The target was the PpiC domain of the chaperone SurA from Buchnera aphidicola subsp. Acyrthosiphon pisum.

Target sequence: VTEFYMQHCLIKPSVILTNTEAKKKIFNIYENIKKGIYTFDDAVKNLSDDYYSSNKKGDLGWISKESLGFDLNKKFLILDKNEISEPVKSNWGWHIFKILD

Starting antibody Fv, numbered sequentially along each chain: VH: EVQLVESGGGLVQPGGSLRLSCAASGFTISDYAMNWVRQAPGKGLEWVGEIADEDSGGTTHYAESVKGRFTISRDDSKNSLYLQMNSLKTEDTAVYYCARGLGGGPYYDGPSDLMNPWGQGTTVTVSS VL: DIVMTQTPLSLSVTPGQPASISCKSSQSVSDLEKIDLLNWVLQKPGQSPQRLIYEASKRDSGVPDRFSGSGSGTDFTLKISRVEAEDVGVYYCMQSLQGYTFGQGTKLEIK

Here is the predicted structure of the unmutated complex.
Amino acid sequence: VTEFYMQHCLIKPSVILTNTEAKKKIFNIYENIKKGIYTFDDAVKNLSDDYYSSNKKGDLGWISKESLGFDLNKKFLILDKNEISEPVKSNWGWHIFKILD
Amino acid sequence: EVQLVESGGGLVQPGGSLRLSCAASGFTISDYAMNWVRQAPGKGLEWVGEIADEDSGGTTHYAESVKGRFTISRDDSKNSLYLQMNSLKTEDTAVYYCARGLGGGPYYDGPSDLMNPWGQGTTVTVSS
Amino acid sequence: DIVMTQTPLSLSVTPGQPASISCKSSQSVSDLEKIDLLNWVLQKPGQSPQRLIYEASKRDSGVPDRFSGSGSGTDFTLKISRVEAEDVGVYYCMQSLQGYTFGQGTKLEIK
Repeated sequence: VTEFYMQHCLIKPSVILTNTEAKKKIFNIYENIKKGIYTFDDAVKNLSDDYYSSNKKGDLGWISKESLGFDLNKKFLILDKNEISEPVKSNWGWHIFKILD
Repeated sequence: EVQLVESGGGLVQPGGSLRLSCAASGFTISDYAMNWVRQAPGKGLEWVGEIADEDSGGTTHYAESVKGRFTISRDDSKNSLYLQMNSLKTEDTAVYYCARGLGGGPYYDGPSDLMNPWGQGTTVTVSS
Repeated sequence: DIVMTQTPLSLSVTPGQPASISCKSSQSVSDLEKIDLLNWVLQKPGQSPQRLIYEASKRDSGVPDRFSGSGSGTDFTLKISRVEAEDVGVYYCMQSLQGYTFGQGTKLEIK
């Protein structure tokens, strides 16, 4: 079973943040990381809506290939170790992923 | 009220084509993955394929039994889902349902927020 | 493709008695948040399918509490604590991680 050790920054739509607004926010976070305005770790700590992982560098632990569904599998096959993904949507909201192993 | 209504079924000869429609009301169809499921007479449910929500890329995926012959599409202006069926075979005879899958509506809380409407079904008969 | 295998395929139950249906998937149906995307669907005679259970154990609105789902990973169970005449139909397990893939169905009849 193929597994990835992963971290993420999550922006979660809610009653006060629409899906469209969450999408804009995660894309802005992605651009700021790419520009060096702050790091992925900074974004997770200060901006991630995943309360349980935000103080753990966004750790999701080991995630199997099967858990990613149809569309995320393709995106993760081309992502290098320690590279951040482009923003991607899941059933939980908008993510930037980082694969560590 | 969340509702799905299928139409376009009928009698068609083997090798023929037919297009099914699924009209959605009460929600925005492009916010959700949408599925076609069929049921042959006296048989169980068989997944036909899906089209992903627009934010996930709107990609399509098909069961092996229909790959290359069936095409799923969505028309946002009519809030409708379509199934184009080509090269029909007698084993494609079934009631066809559309069903809403997972998605991210405006007040998204993961899979638990997903409502489960299935349509009433439309019958396709492929026979000489 | 994820294969869903149900047992038994047919079940005849005296009213008031319990019923249990097993569903096994060929691979994990857990998503990245470790939620099992396993559903139970009932198709009553002459009707469209309707979902009873989602996320392995959560009942849809209006579903009586005599229905319960359990399990994780690849092994799941639907239980009906006291079968009633209205429970007659075909029960399908269905994964929703990658499309909708169904088990073969379990026909529940009243003895």

All structures and binding effects here were computed, not measured.

## Mutant 1: VL L97T

VL L97, in CDR-L3, lay against target S67 and G69. With L97T present, the binder's predicted hold stayed about the same, and the parent sequence was kept. Threonine only grazed target E66 and G69, and VL L32 lost contact with target S67 and F97. New polar contacts from VH to target K89 and N91 may have compensated.

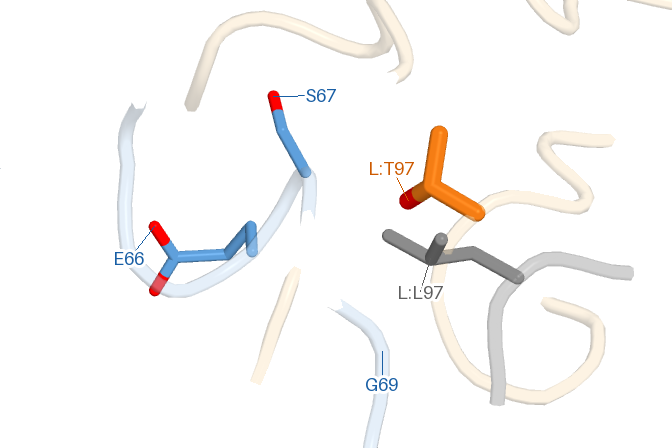
VL L97T beside target E66, S67 and G69, with the old side chain gray, the new one orange and target residues blue. The close-ups each come from a single predicted structure, whose polar contacts are dashed; some don't hold up in repeat predictions, and the text doesn't count them.

## Mutant 2: VL Q98I

VL Q98, also in CDR-L3, touched target G69 and F70. With Q98I installed, the binder proved about equivalent in the prediction, and the mutation was dropped. Isoleucine met the same residues, suggesting that this contact did not require an amide.

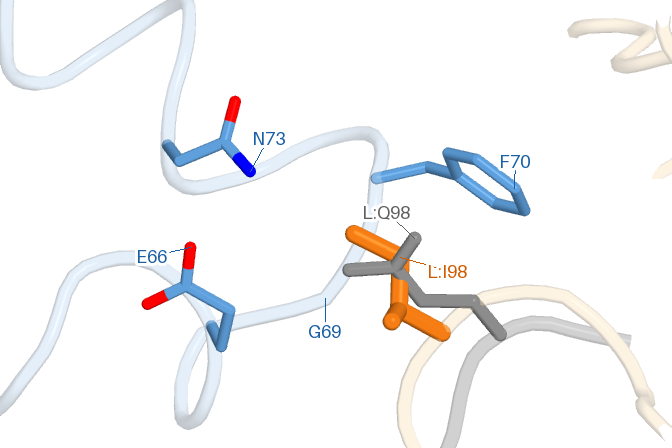
VL Q98I near target E66, G69, F70 and N73.

## Mutant 3: VL L32T

In CDR-L1, VL L32 rested against target F97 and shared a backbone hydrogen bond with target S67. It was changed to threonine. The computed outcome was a steep decline in binding, so the parent sequence stood. The mutant could not be placed reliably on the target. A shorter, polar, β-branched residue probably could not supply leucine's hydrophobic packing.

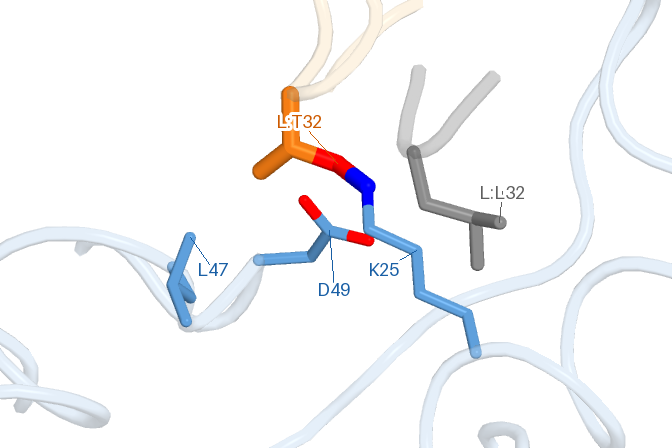
VL L32T with target K25, L47 and D49, the old binder overlaid on the new pose.

## Mutant 4: VH S56N

VH S56, in CDR-H2, only brushed target D71 and K89. The predicted effect of S56N on binding was slightly positive, and it entered the parent sequence. Asparagine made fuller contact with target D71, while neighboring VH D55 gained a salt bridge to target K89. The extra reach may have settled the loop against this charged patch.

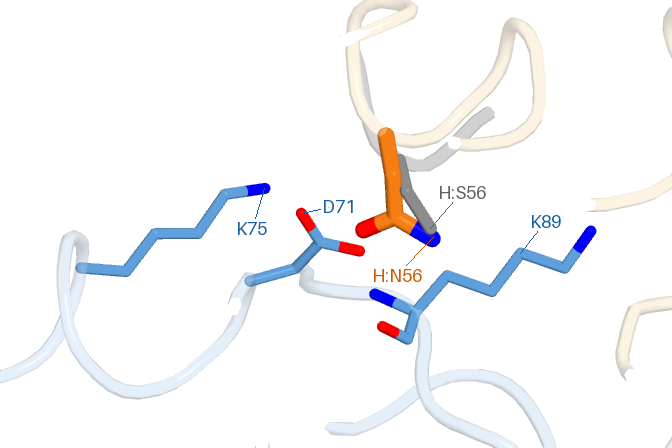
VH S56N near target D71, K75 and K89.

## Mutant 5: VL Q98N

VL Q98 now hydrogen-bonded to the backbone of target E66 and touched target F70. By the model's reckoning, the Q98N mutant bound about as well as the parent sequence, which was retained. Asparagine contacted target G69 and F70 and bonded to the latter's backbone, apparently an even trade.

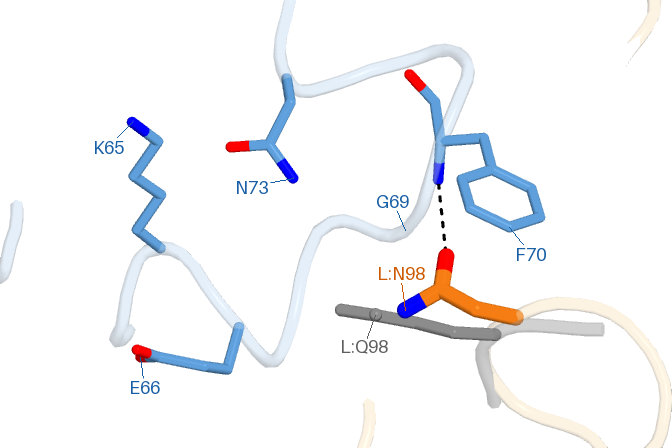
VL Q98N beside target E66, G69 and F70.

## Mutant 6: VL E33L

VL E33, in CDR-L1, leaned on target W92 with its negative charge close to target D50. With E33L present, the predicted hold tightened, and the mutation was carried forward. Leucine preserved the tryptophan contact, so the likely gain was relief of charge repulsion in this pose.

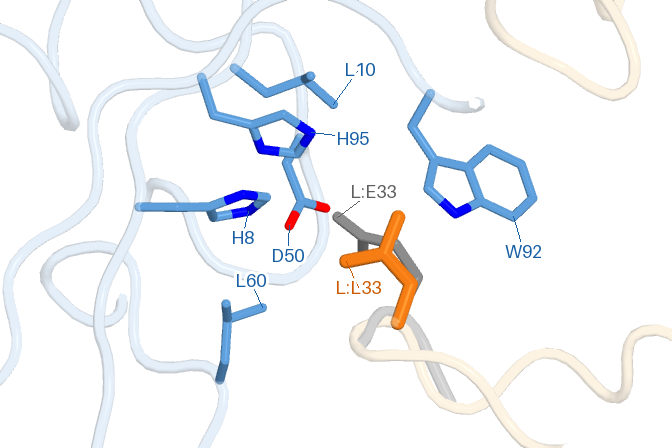
VL E33L among target D50, L60, W92 and H95.

## Mutant 7: VL D31L/K34R/I35M/Q98N

In CDR-L1, VL D31 hydrogen-bonded to target W92, VL K34 skimmed target L60, W62 and I63, and VL I35 touched target W92. VL Q98 still engaged target E66 and F70. With all four mutations installed, the binder was modelled as slightly superior and became the parent sequence.

The pose shifted. VL L31 met target L68, while VL R34 lay along target L60 and W92 and bonded to the former's backbone. VL M35 contacted target N91 and W92, and VL N98 kept the backbone bond to target E66 while touching G69. Elsewhere, VL L32 reached target L72, VH Y108 reached target S14 and V15, and VL L33 left target W92. Broader nonpolar contact may have helped, but no single mutation could be credited.

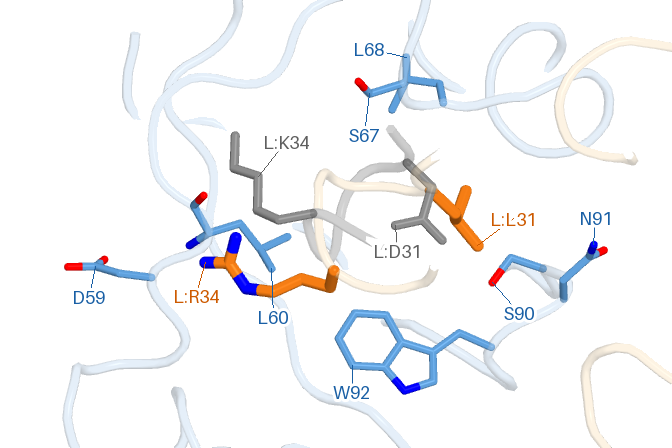
VL D31L/K34R near target L60, L68, N91 and W92.

## Mutant 8: VH D55E/N56Q/P111L and VL L97Y

VH D55 formed salt bridges with target K23 and K89, hydrogen-bonded to N19 and touched W94. VH N56 contacted target D71, VL L97 contacted target G69, and VH P111, in CDR-H3, had no stable partner. All four were changed together. The computed outcome was a severe decline in binding, and the set was discarded.

No dependable pose emerged. Every replacement was larger, so crowding or disruption of the VH D55 network was plausible, but the cause was not isolated.

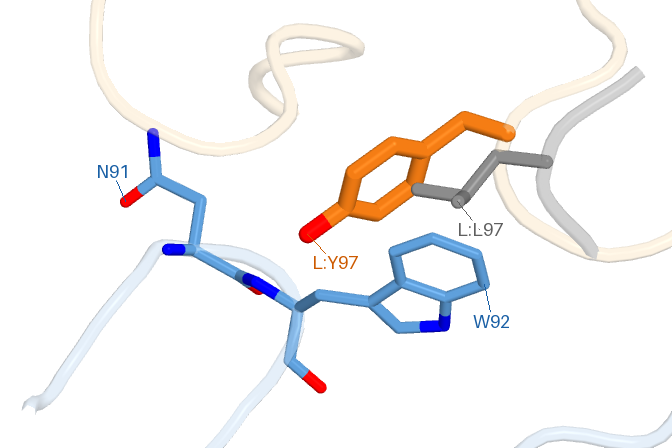
VL L97Y with target N91 and W92, the old binder overlaid on the new pose.

## Mutant 9: VL R34F

VL R34 touched target L60 and W92 and hydrogen-bonded to the L60 backbone. The predicted effect of R34F on binding was negative, so arginine stayed. Phenylalanine contacted target Y52 and W92 but could not donate a hydrogen bond. Aromatic contact apparently did not replace the link to target L60.

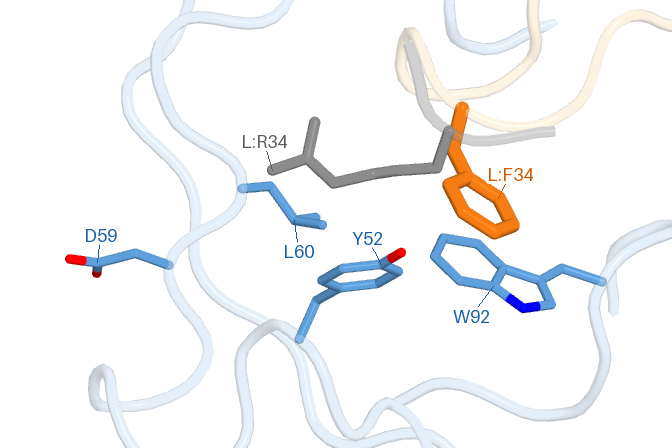
VL R34F among target Y52, D59, L60 and W92.

## Mutant 10: VH N56W/L102Q and VL N98S

VH N56 touched target D71, and VH L102, in CDR-H3, lay against target S90 and N91. VL N98 engaged target G69 and the E66 backbone. By the model's reckoning, this mutant bound more weakly than the parent sequence and was set aside.

VH W56 spread across target D71, K89 and S90, VH Q102 hydrogen-bonded to target S90 and N91, and VL S98 touched target F70. However, VL L31 and L32 lost target L68 and L72, respectively. Those hydrophobic losses may have outweighed the gains, though the responsible mutation remained unknown.

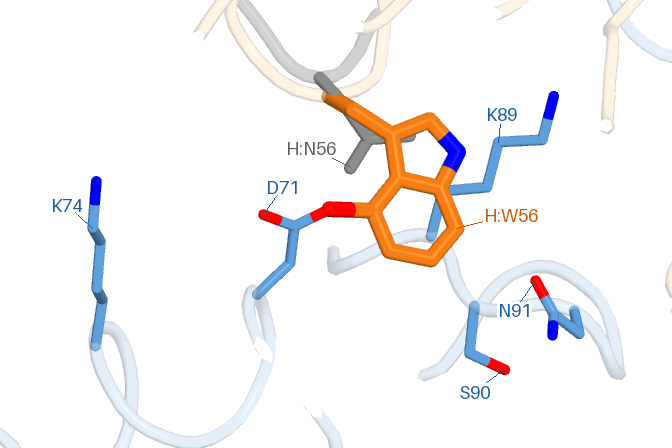
VH N56W near target D71, K89 and S90.

## Mutant 11: VH N56D/P106L and VL L32W

VH N56 contacted target D71, and VH P106, in CDR-H3, grazed target T18 and T20. VL L32 nestled among target L60, L72, W92 and F97, with its backbone bonded to target S67. With these mutations present, the predicted hold loosened sharply, and none was kept.

The binder's placement became uncertain. Tryptophan may have overfilled the leucine's pocket, and the new aspartate may have repelled target D71, but these possibilities were not separated.

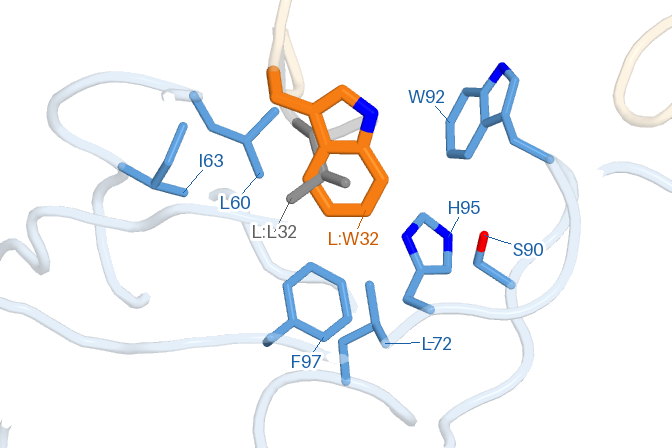
VL L32W among target L60, L72, W92 and F97.

## Mutant 12: VH P106H

VH P106 made only glancing contact with target T18 and T20. With P106H installed, the binder was computed to be roughly equivalent, leaving the parent sequence unchanged. Histidine touched and hydrogen-bonded to target N19. Meanwhile, VH L102 lost target N91 and VH Y108 lost target P13 and S14, possibly cancelling the benefit.

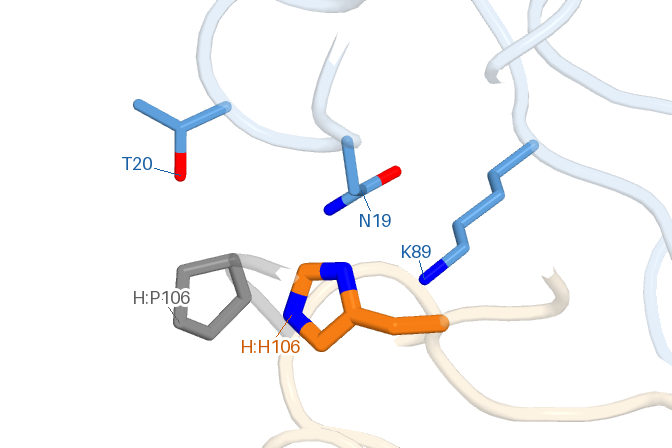
VH P106H with target N19, T20 and K89, the old binder overlaid on the new pose.

## Mutant 13: VH Y32F and VL L33E/Y100S

VL L33 now touched target I63, while VH Y32 in CDR-H1 and VL Y100 in CDR-L3 had no persistent target contact. All three were changed. The predicted outcome was improved binding, and this became the parent sequence.

The restored VL E33 kept contact with target I63 and hydrogen-bonded to the side chain and backbone of target S64. The earlier pose shift seemed to have given glutamate a polar partner in place of its repulsive neighbor, target D50. Neither tyrosine replacement engaged the target steadily, but either could have contributed indirectly.

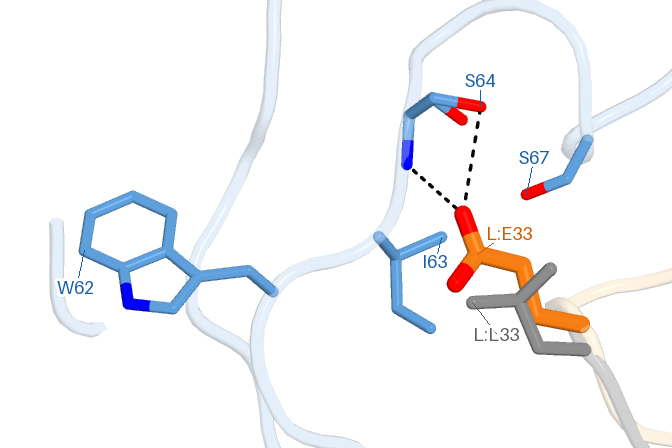
VL L33E beside target W62, I63, S64 and S67.

## Mutant 14: VH G101D

VH G101, in CDR-H3, had no lasting contact with the target. The modelled effect of G101D on binding was positive, and it was adopted. Aspartate had no lasting contact either, but VH Y107 gained a backbone hydrogen bond to target N19, and VH D109 bonded to target T18 and the N19 backbone. VH D55 gave up its bond to target N19. Replacing a flexible glycine may have favored a loop shape suited to this surface.

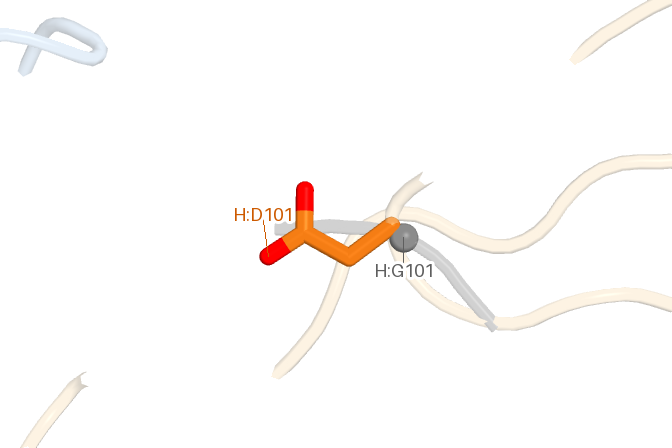
VH G101D, with no target residue close enough to draw.

## The resulting design

Mutant 14 was the best overall, with a confidently modelled interface and far better predicted binding than the start. It carried VH Y32F/S56N/G101D and VL D31L/K34R/I35M/Q98N/Y100S.

Final sequence: VH: EVQLVESGGGLVQPGGSLRLSCAASGFTISDFAMNWVRQAPGKGLEWVGEIADEDNGGTTHYAESVKGRFTISRDDSKNSLYLQMNSLKTEDTAVYYCARDLGGGPYYDGPSDLMNPWGQGTTVTVSS VL: DIVMTQTPLSLSVTPGQPASISCKSSQSVSLLERMDLLNWVLQKPGQSPQRLIYEASKRDSGVPDRFSGSGSGTDFTLKISRVEAEDVGVYYCMQSLNGSTFGQGTKLEIK

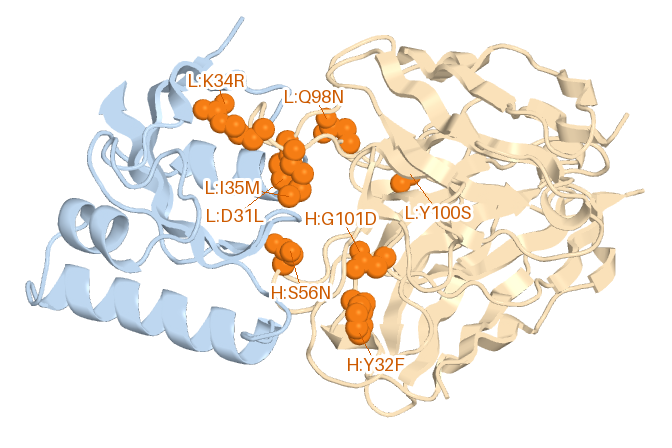
The final complex, with the target pale blue, the binder pale orange and side chains that differ from the start as orange spheres.

## What the predictions favored

In CDR-L1, the predictions favored leucine at VL 32 against target L72, W92 and F97, and arginine at VL 34 donating a hydrogen bond to the target L60 backbone. Nonpolar VL 31 and 35 accompanied them, though neither mutation was tested alone. The choice at VL 33 appeared to depend on pose: leucine near target D50, glutamate within reach of target S64.

The favored VH surface was more polar. Acidic VH D53 and D55 paired with target K89, the latter also with K23, and VH N56 met target D71. VH Y107, Y108 and D109 covered the target stretch from P13 to T20, apparently helped indirectly by aspartate at VH 101.

The single mutations tried at VL 97, VL 98 and VH 106 made little predicted difference. The predictions argued against threonine at VL 32 and phenylalanine at VL 34. With less certainty about the cause, they also disfavored combinations that enlarged VL 32, VH D55 or VH N56.